How does a small helical protein grip a surface where greasy side chains lie among charged ones? It must cover the hydrocarbon without stranding the charges, which give up water when a partner arrives. That is the problem posed by this site on an RNA-directed DNA polymerase from the Terrabacteria group, or possibly one domain of it. All structures and binding outcomes here are computed, and none has been measured in an experiment.

The target sequence: MSAVTASIAASGSILDPVRALQHALYRAAKADPGRRFHALRDKVFRRDVLWRAWVAVRRNDGAPGIDRTTLDQVEQYGVTRLLDELADELKTGRYRPLPARRVFIPKPDSSELRPLAIPAVRDRIVQAAVKIVLEPVFEASSCRAASGSARNVRRTTPCRSSSRSPGGAGGG

The starting binder: MEDLLELLDDEELREEYKKLLKERNERAEKNGVDDKNSFFSYVAAFYELMAKQGKETREKYMKRLDEYLKNL

Predicted structure:
Amino acid sequence: MSAVTASIAASGSILDPVRALQHALYRAAKADPGRRFHALRDKVFRRDVLWRAWVAVRRNDGAPGIDRTTLDQVEQYGVTRLLDELADELKTGRYRPLPARRVFIPKPDSSELRPLAIPAVRDRIVQAAVKIVLEPVFEASSCRAASGSARNVRRTTPCRSSSRSPGGAGGG
Amino acid sequence: MEDLLELLDDEELREEYKKLLKERNERAEKNGVDDKNSFFSYVAAFYELMAKQGKETREKYMKRLDEYLKNL
Repeated sequence: MSAVTASIAASGSILDPVRALQHALYRAAKADPGRRFHALRDKVFRRDVLWRAWVAVRRNDGAPGIDRTTLDQVEQYGVTRLLDELADELKTGRYRPLPARRVFIPKPDSSELRPLAIPAVRDRIVQAAVKIVLEPVFEASSCRAASGSARNVRRTTPCRSSSRSPGGAGGG
Repeated sequence: MEDLLELLDDEELREEYKKLLKERNERAEKNGVDDKNSFFSYVAAFYELMAKQGKETREKYMKRLDEYLKNL
């Protein structure tokens, strides 16, 4: 881990290049609604995006999938090494998710079973990276100007802070 | 792809999803990118479909997608 990188990250908008990317994607999608879902694939295999995806998957601490690879085994293999391999597969279009491992778990106090699909860890990483890229673009498409939208109550939505007062606070 | 289709219990939505996937595959092939039928294309098409829907439909199916993706 680079102390220099951490030091630079503390000094401004370059603190979190993934957040900076997401913000840029949001703004671009607002500016060009007809093409907001185009040309996004190359953002998914950025190493910083994949790393953020790994952190999310590791924090969720899920069970292994069909390949039986655990989170500990990924760390033993080398997280950076795995992410480089995934990035290459994504870049060249060779990435294919494995089938999810299907297990059946009982419902509480019931004879009924319910399926649980457990994807491979590597597939969870890719999935999280895809979400990181697509979510801000989708949020840009979901926000609407004034007319009583209930979405204004969601504080994590950047709608309200875009353009600093869309409609000019006192709008009229 | 079939997993995401199963989240859509409306036939019109399923047909439009398939149409969006076809358009994305054609664009990938036209650009010389080996990305057709990719996982990214499947998820992106789902997001694109939902961006076209009304509020109630978006919330319904985006909740299903979030649950699917969290467990993936």

The binder has three helices. Its second lays Phe39, Phe40, Val43 and Tyr47 along a nonpolar stretch of the target that includes Val130, Leu134 and Phe138. The target's Arg41 borders one side, and the binder's third helix reaches Gln127. Each variant is made from the parent, meaning the best design so far, and compared with it.

What happens with D35R, which reverses a charge in the loop before the binder's second helix?

Result: The change is computed to be unfavorable. Asp35 forms a salt bridge with the target's Arg41, whereas the variant has no reliable pose. Trading that attraction for a like charge plausibly costs this parent an anchor. The starting design stays.

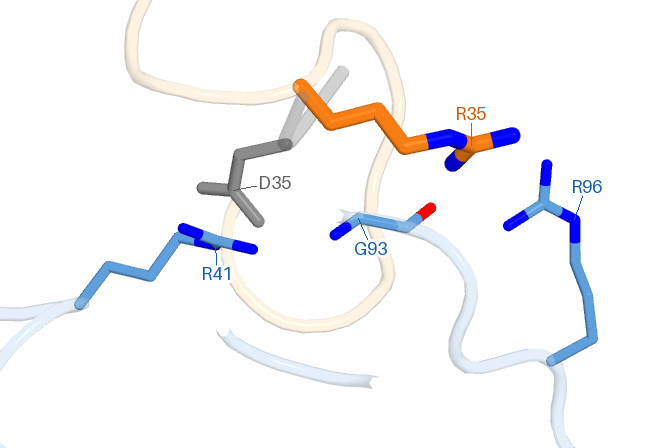
D35R near the target's Arg41, Gly93 and Arg96, with the old side chain gray, the new one orange and target residues blue. Only one of the repeated predictions is pictured each time, with dashes for its possible hydrogen bonds; the description keeps to bonds found in a majority of the models.

What does L69F do in the binder's third helix?

Result: The variant is a far better predicted binder and becomes the parent. Leu69 lies against the target's Gln127, while Phe69 rests on Lys131, whose long hydrocarbon stem may suit a flat ring. The binder shifts: Tyr68 hydrogen-bonds to Gln127, Leu72 meets Arg124, and Tyr47 reaches Glu135. The Asp35 salt bridge goes, as do contacts from the first helix to the target's Phe37 and His38. The gain probably reflects this whole reseating.

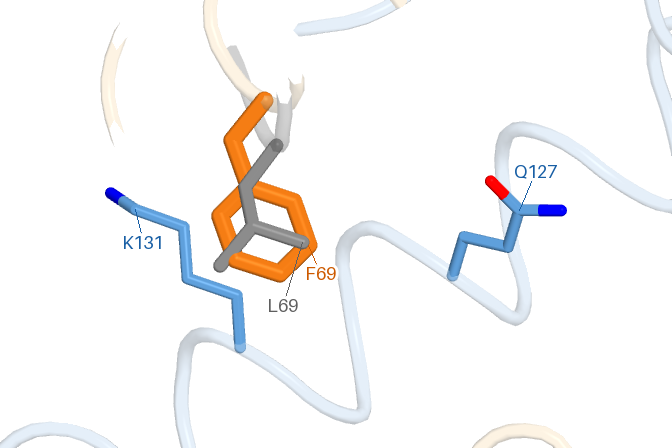
L69F with the target's Gln127 and Lys131, the old binder laid onto the new pose.

How does A51V/K70R/L72Y fare, with changes in the second helix, the third helix and the final residue?

Result: It comes out far behind in the prediction. Val51 makes fuller contact with the target's Phe138 and Ser141 than alanine does, and Arg70 finds no lasting partner. Leu72 nestles against Arg124, Gln127 and Ala128, but Tyr72 moves to Leu116 and makes a backbone hydrogen bond with Ala63. The binder's Tyr68 and Phe69 lose their holds on Gln127 and Lys131. Displacing this end may be the cost, though no single change can be blamed.

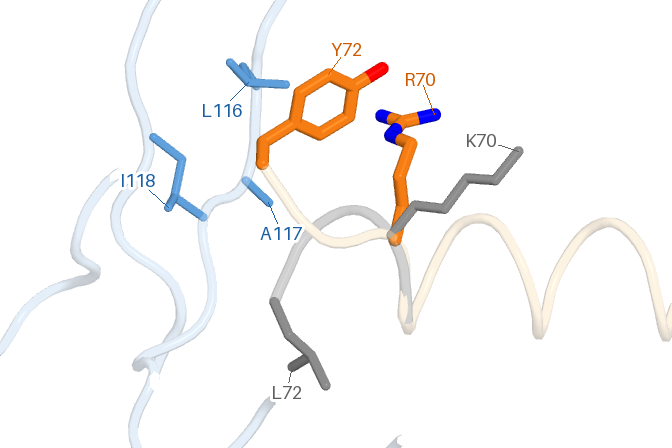
L72Y and K70R with the target's Leu116, Ala117 and Ile118, the old binder laid onto the new pose.

What follows from D35E/T57I/F69M, in the loop and third helix?

Result: Together the changes are computed to be unfavorable. Glu35 loses aspartate's contact with the target's Arg41, and position 57 stays off the interface. Met69 lies on Gln127 instead of Lys131, and the binder's Tyr68 and Leu72 both release Gln127. With the first helix back on the target's Phe37 and His38, the pose resembles the start, suggesting that the ring at 69 helps set the parent's position.

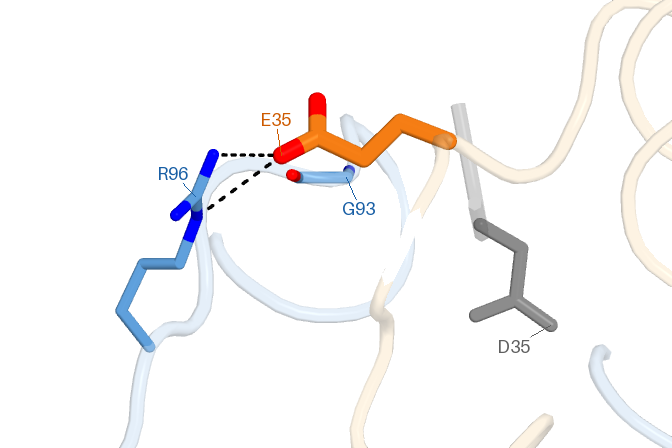
D35E near the target's Gly93 and Arg96, the old binder laid onto the new pose.

What about L72W, which puts a double ring at the binder's end?

Result: This is a poorer predicted binder. Trp72 keeps the target's Gln127 and reaches Pro119, but gives up Arg124 and Ala128. The first helix gains hydrogen bonds, while Tyr68 loses its bond to Gln127 and Phe69 leaves Lys131. The indole seems too bulky for leucine's place.

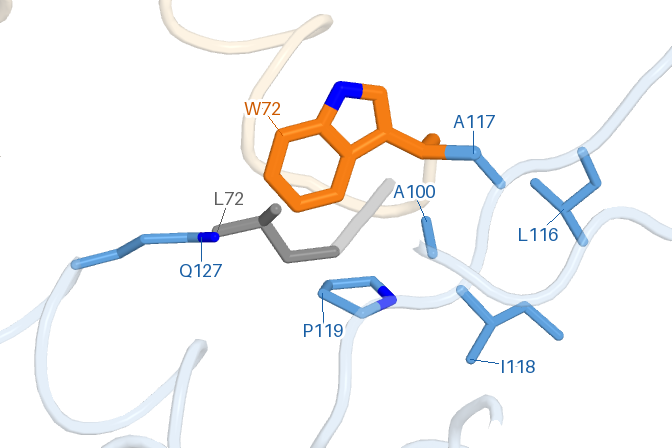
L72W among the target's Ala100, Leu116, Pro119 and Gln127, the old binder laid onto the new pose.

Where does D34L/Y47F/R58T land, with changes in the loop and the last two helices?

Result: The prediction puts it far behind the parent. Leu34 gains contact with the target's Arg41, and Phe47 keeps tyrosine's neighbors, Leu134, Glu135 and Phe138. Thr58 only grazes Phe138, which the longer arginine lies against. The pose shifts, giving the binder's Asp66 a salt bridge to Lys131 but breaking the bond from Tyr68 to Gln127. The changes cannot be separated here, but a new salt bridge clearly guarantees nothing.

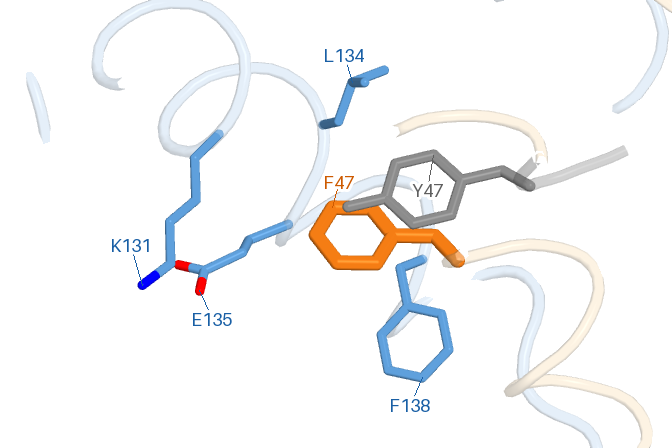
Y47F beside the target's Lys131, Leu134, Glu135 and Phe138.

And L72M, a flexible, unbranched side chain at the binder's end?

Result: The change is computed to be strongly unfavorable. Met72 keeps the target's Arg124 and Gln127, even adding a backbone hydrogen bond to Arg124, but loses Ala128. Leucine's branched shape may fit better, although so modest a difference hardly explains the size of the drop.

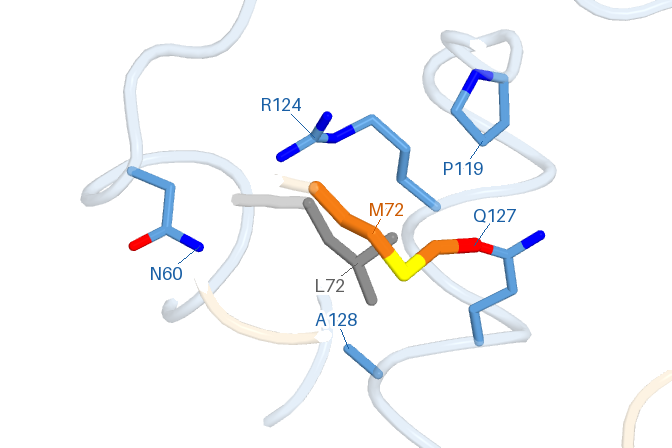
L72M with the target's Asn60, Pro119, Arg124, Gln127 and Ala128.

What does M50Y bring to the far end of the second helix?

Result: A much poorer predicted binder emerges. Met50 lies against the target's Phe138, and with tyrosine the complex has no dependable pose. A rigid ring may not fit where methionine can bend, but there are no new contacts to confirm that.

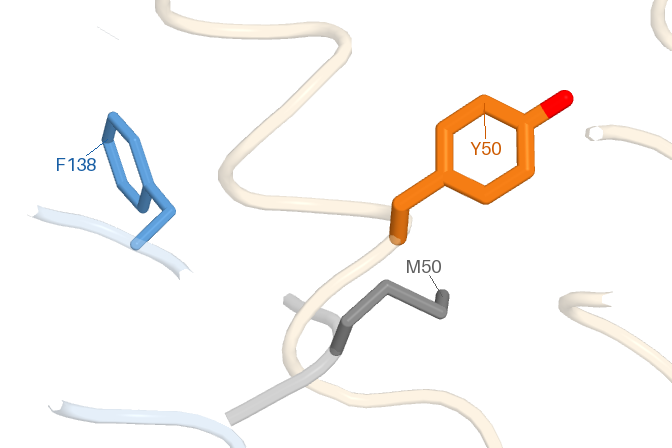
M50Y beside the target's Phe138.

How does G54K/K55N/M62V compare, altering the turn into the third helix and that helix itself?

Result: It comes out about level in the prediction, and the parent is kept. Positions 54 and 55 have no steady partner on the target before or after. Although the pose shifts, Val62 touches Phe138 just as methionine does, so this contact appears to tolerate a smaller nonpolar group.

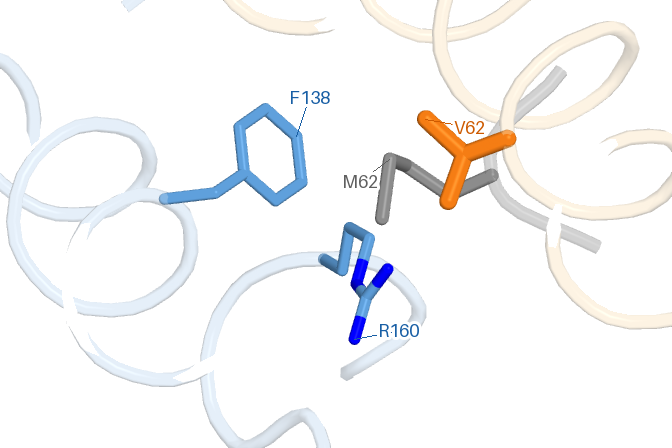
M62V with the target's Phe138 and Arg160.

What is the effect of M1L, at the binder's first residue?

Result: The variant falls behind in the prediction. Neither methionine nor leucine makes lasting contact with the target here, so the interface offers no explanation.

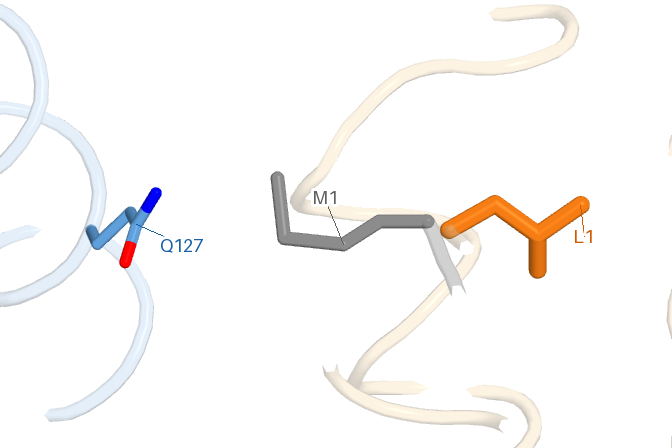
M1L with the target's Gln127.

What comes of D35H/F40Y/Y68E, spanning the loop and the last two helices?

Result: The combination is computed to be highly unfavorable, and its pose is uncertain. In the parent, Asp35 touches the target's Arg41, Tyr68 bonds to Gln127, and Phe40 sits among Leu40, Arg41, Val44, Val130 and Leu134. A hydroxyl in that largely greasy pocket could be costly, as could replacing the ring at 68 with a short acid. Neither idea is tested alone.

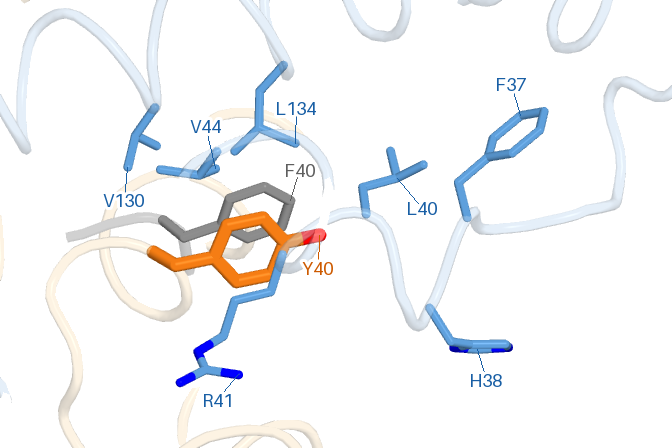
F40Y among the target's Leu40, Arg41, Val44, Val130 and Leu134.

How does the second helix take Y47L?

Result: This variant is a far poorer predicted binder. Tyr47 spans the target's Leu134, Glu135 and Phe138, while leucine yields no convincing pose. Being nonpolar is apparently not enough, and tyrosine's reach or polar tip may be needed.

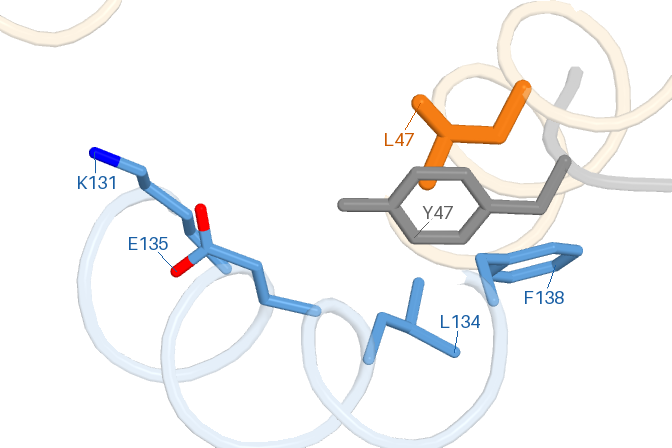
Y47L with the target's Lys131, Leu134, Glu135 and Phe138.

What about K52F/Q53P/N71D, around the end of the second helix and near the binder's tail?

Result: It trails far behind in the prediction, with no trustworthy pose. In the parent, Lys52 and Gln53 have no steady target contact, and Asn71 makes a backbone hydrogen bond with the target's Asn60. Proline might distort the turn, or the added acid might disturb the tail, but the cause is unresolved.

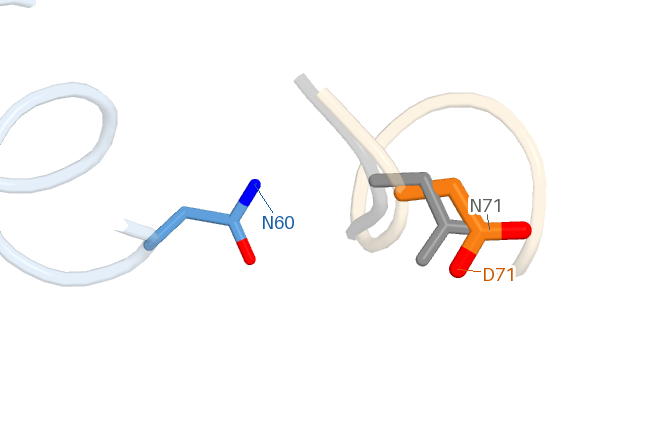
N71D with the target's Asn60, the variant laid onto the earlier design's pose.

What happens with E2D/D35R/A44V, near the start of the chain, in the loop and in the second helix?

Result: The variant comes out ahead in the prediction and becomes the parent. Asp2, like glutamate, stays off the interface. Val44 rests on the target's Leu134, which alanine only brushes. Arg35 lies against Arg41 despite their like charges and hydrogen-bonds to the backbone of Leu90. As the pose shifts, the binder's Ser38 bonds to Arg41 and Tyr47 leaves Glu135.

D35R alone is unfavorable in the starting design, where it removes a salt bridge. This time that bridge is already gone, so there may be less to lose. Still, none of the three changes can take individual credit.

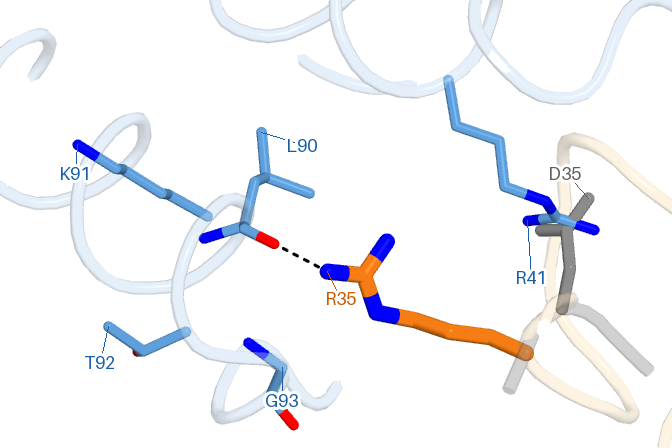
D35R with the target's Arg41, Leu90, Lys91, Thr92 and Gly93.

What does Y47F do on its own, removing just a hydroxyl?

Result: It is computed to be very unfavorable. Tyr47 lies on the target's Leu134 and Phe138, and the phenylalanine variant has no reliable pose. Since leucine also fares badly, the hydroxyl seems to matter, though no hydrogen bond from it to the target shows why.

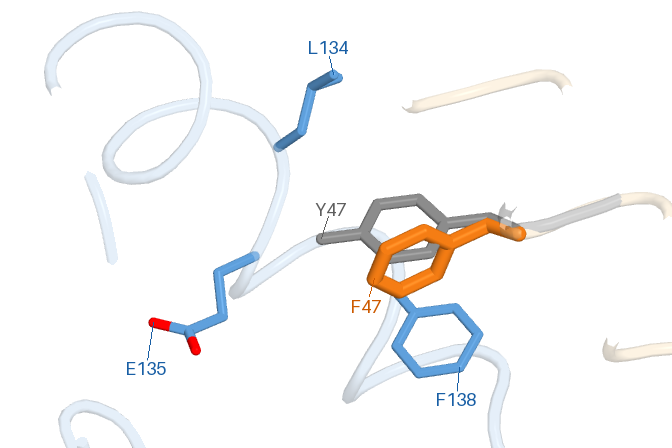
Y47F with the target's Leu134, Glu135 and Phe138, the variant laid onto the earlier design's pose.

And how does L72Y fare by itself at the binder's end?

Result: The variant is a much poorer predicted binder. Leu72 fits against the target's Arg124, Gln127 and Ala128, while tyrosine leaves the pose undetermined. Taken with tryptophan and methionine, this suggests a spot that selects for leucine's compact, branched shape.

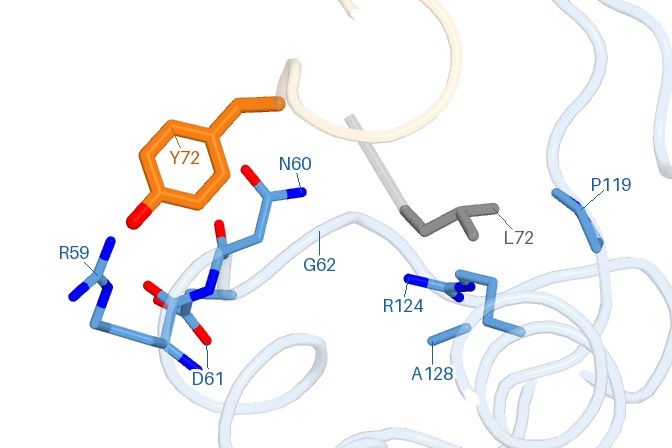
L72Y near the target's Asn60, Pro119, Arg124 and Ala128, the variant laid onto the earlier design's pose.

The best design overall carries E2D/D35R/A44V/L69F. It is a far better predicted binder than the start, with a confidently modelled interface.

Its sequence: MDDLLELLDDEELREEYKKLLKERNERAEKNGVDRKNSFFSYVVAFYELMAKQGKETREKYMKRLDEYFKNL

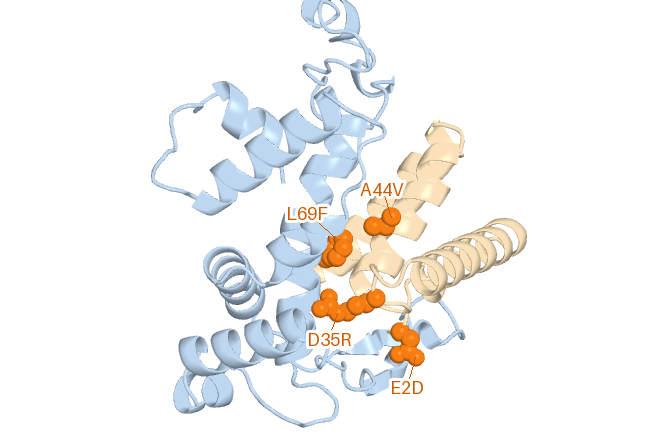
The whole final complex, with the target pale blue, the binder pale orange and side chains that differ from the start as orange spheres.

So what does this target want? The predictions favor nonpolar cover for its Val130, Leu134 and Phe138, supplied by the binder's Phe39, Phe40, Val43, Val44 and Met62, together with tyrosine specifically at 47. At the binder's tail they favor Phe69 on Lys131, the only change that improves predicted binding on its own, with Tyr68 bonded to Gln127 and Leu72 against Arg124, Gln127 and Ala128.

Around the edges, the binder's Ser38 and Ser41 hydrogen-bond to the target's Arg41, Arg35 reaches the backbone of Leu90, and Glu6 pairs with Arg102. Like charges are tolerated, with the binder's Arg24 and Arg35 near Arg41 and its Asp66 near Glu135, so charge is best judged within a given pose.

The predictions disfavor leucine or phenylalanine at 47, tyrosine at 50, and aromatic rings or methionine at 72. They also caution against shifts that pull Tyr68 from Gln127 or Phe69 from Lys131, even when fresh contacts appear elsewhere.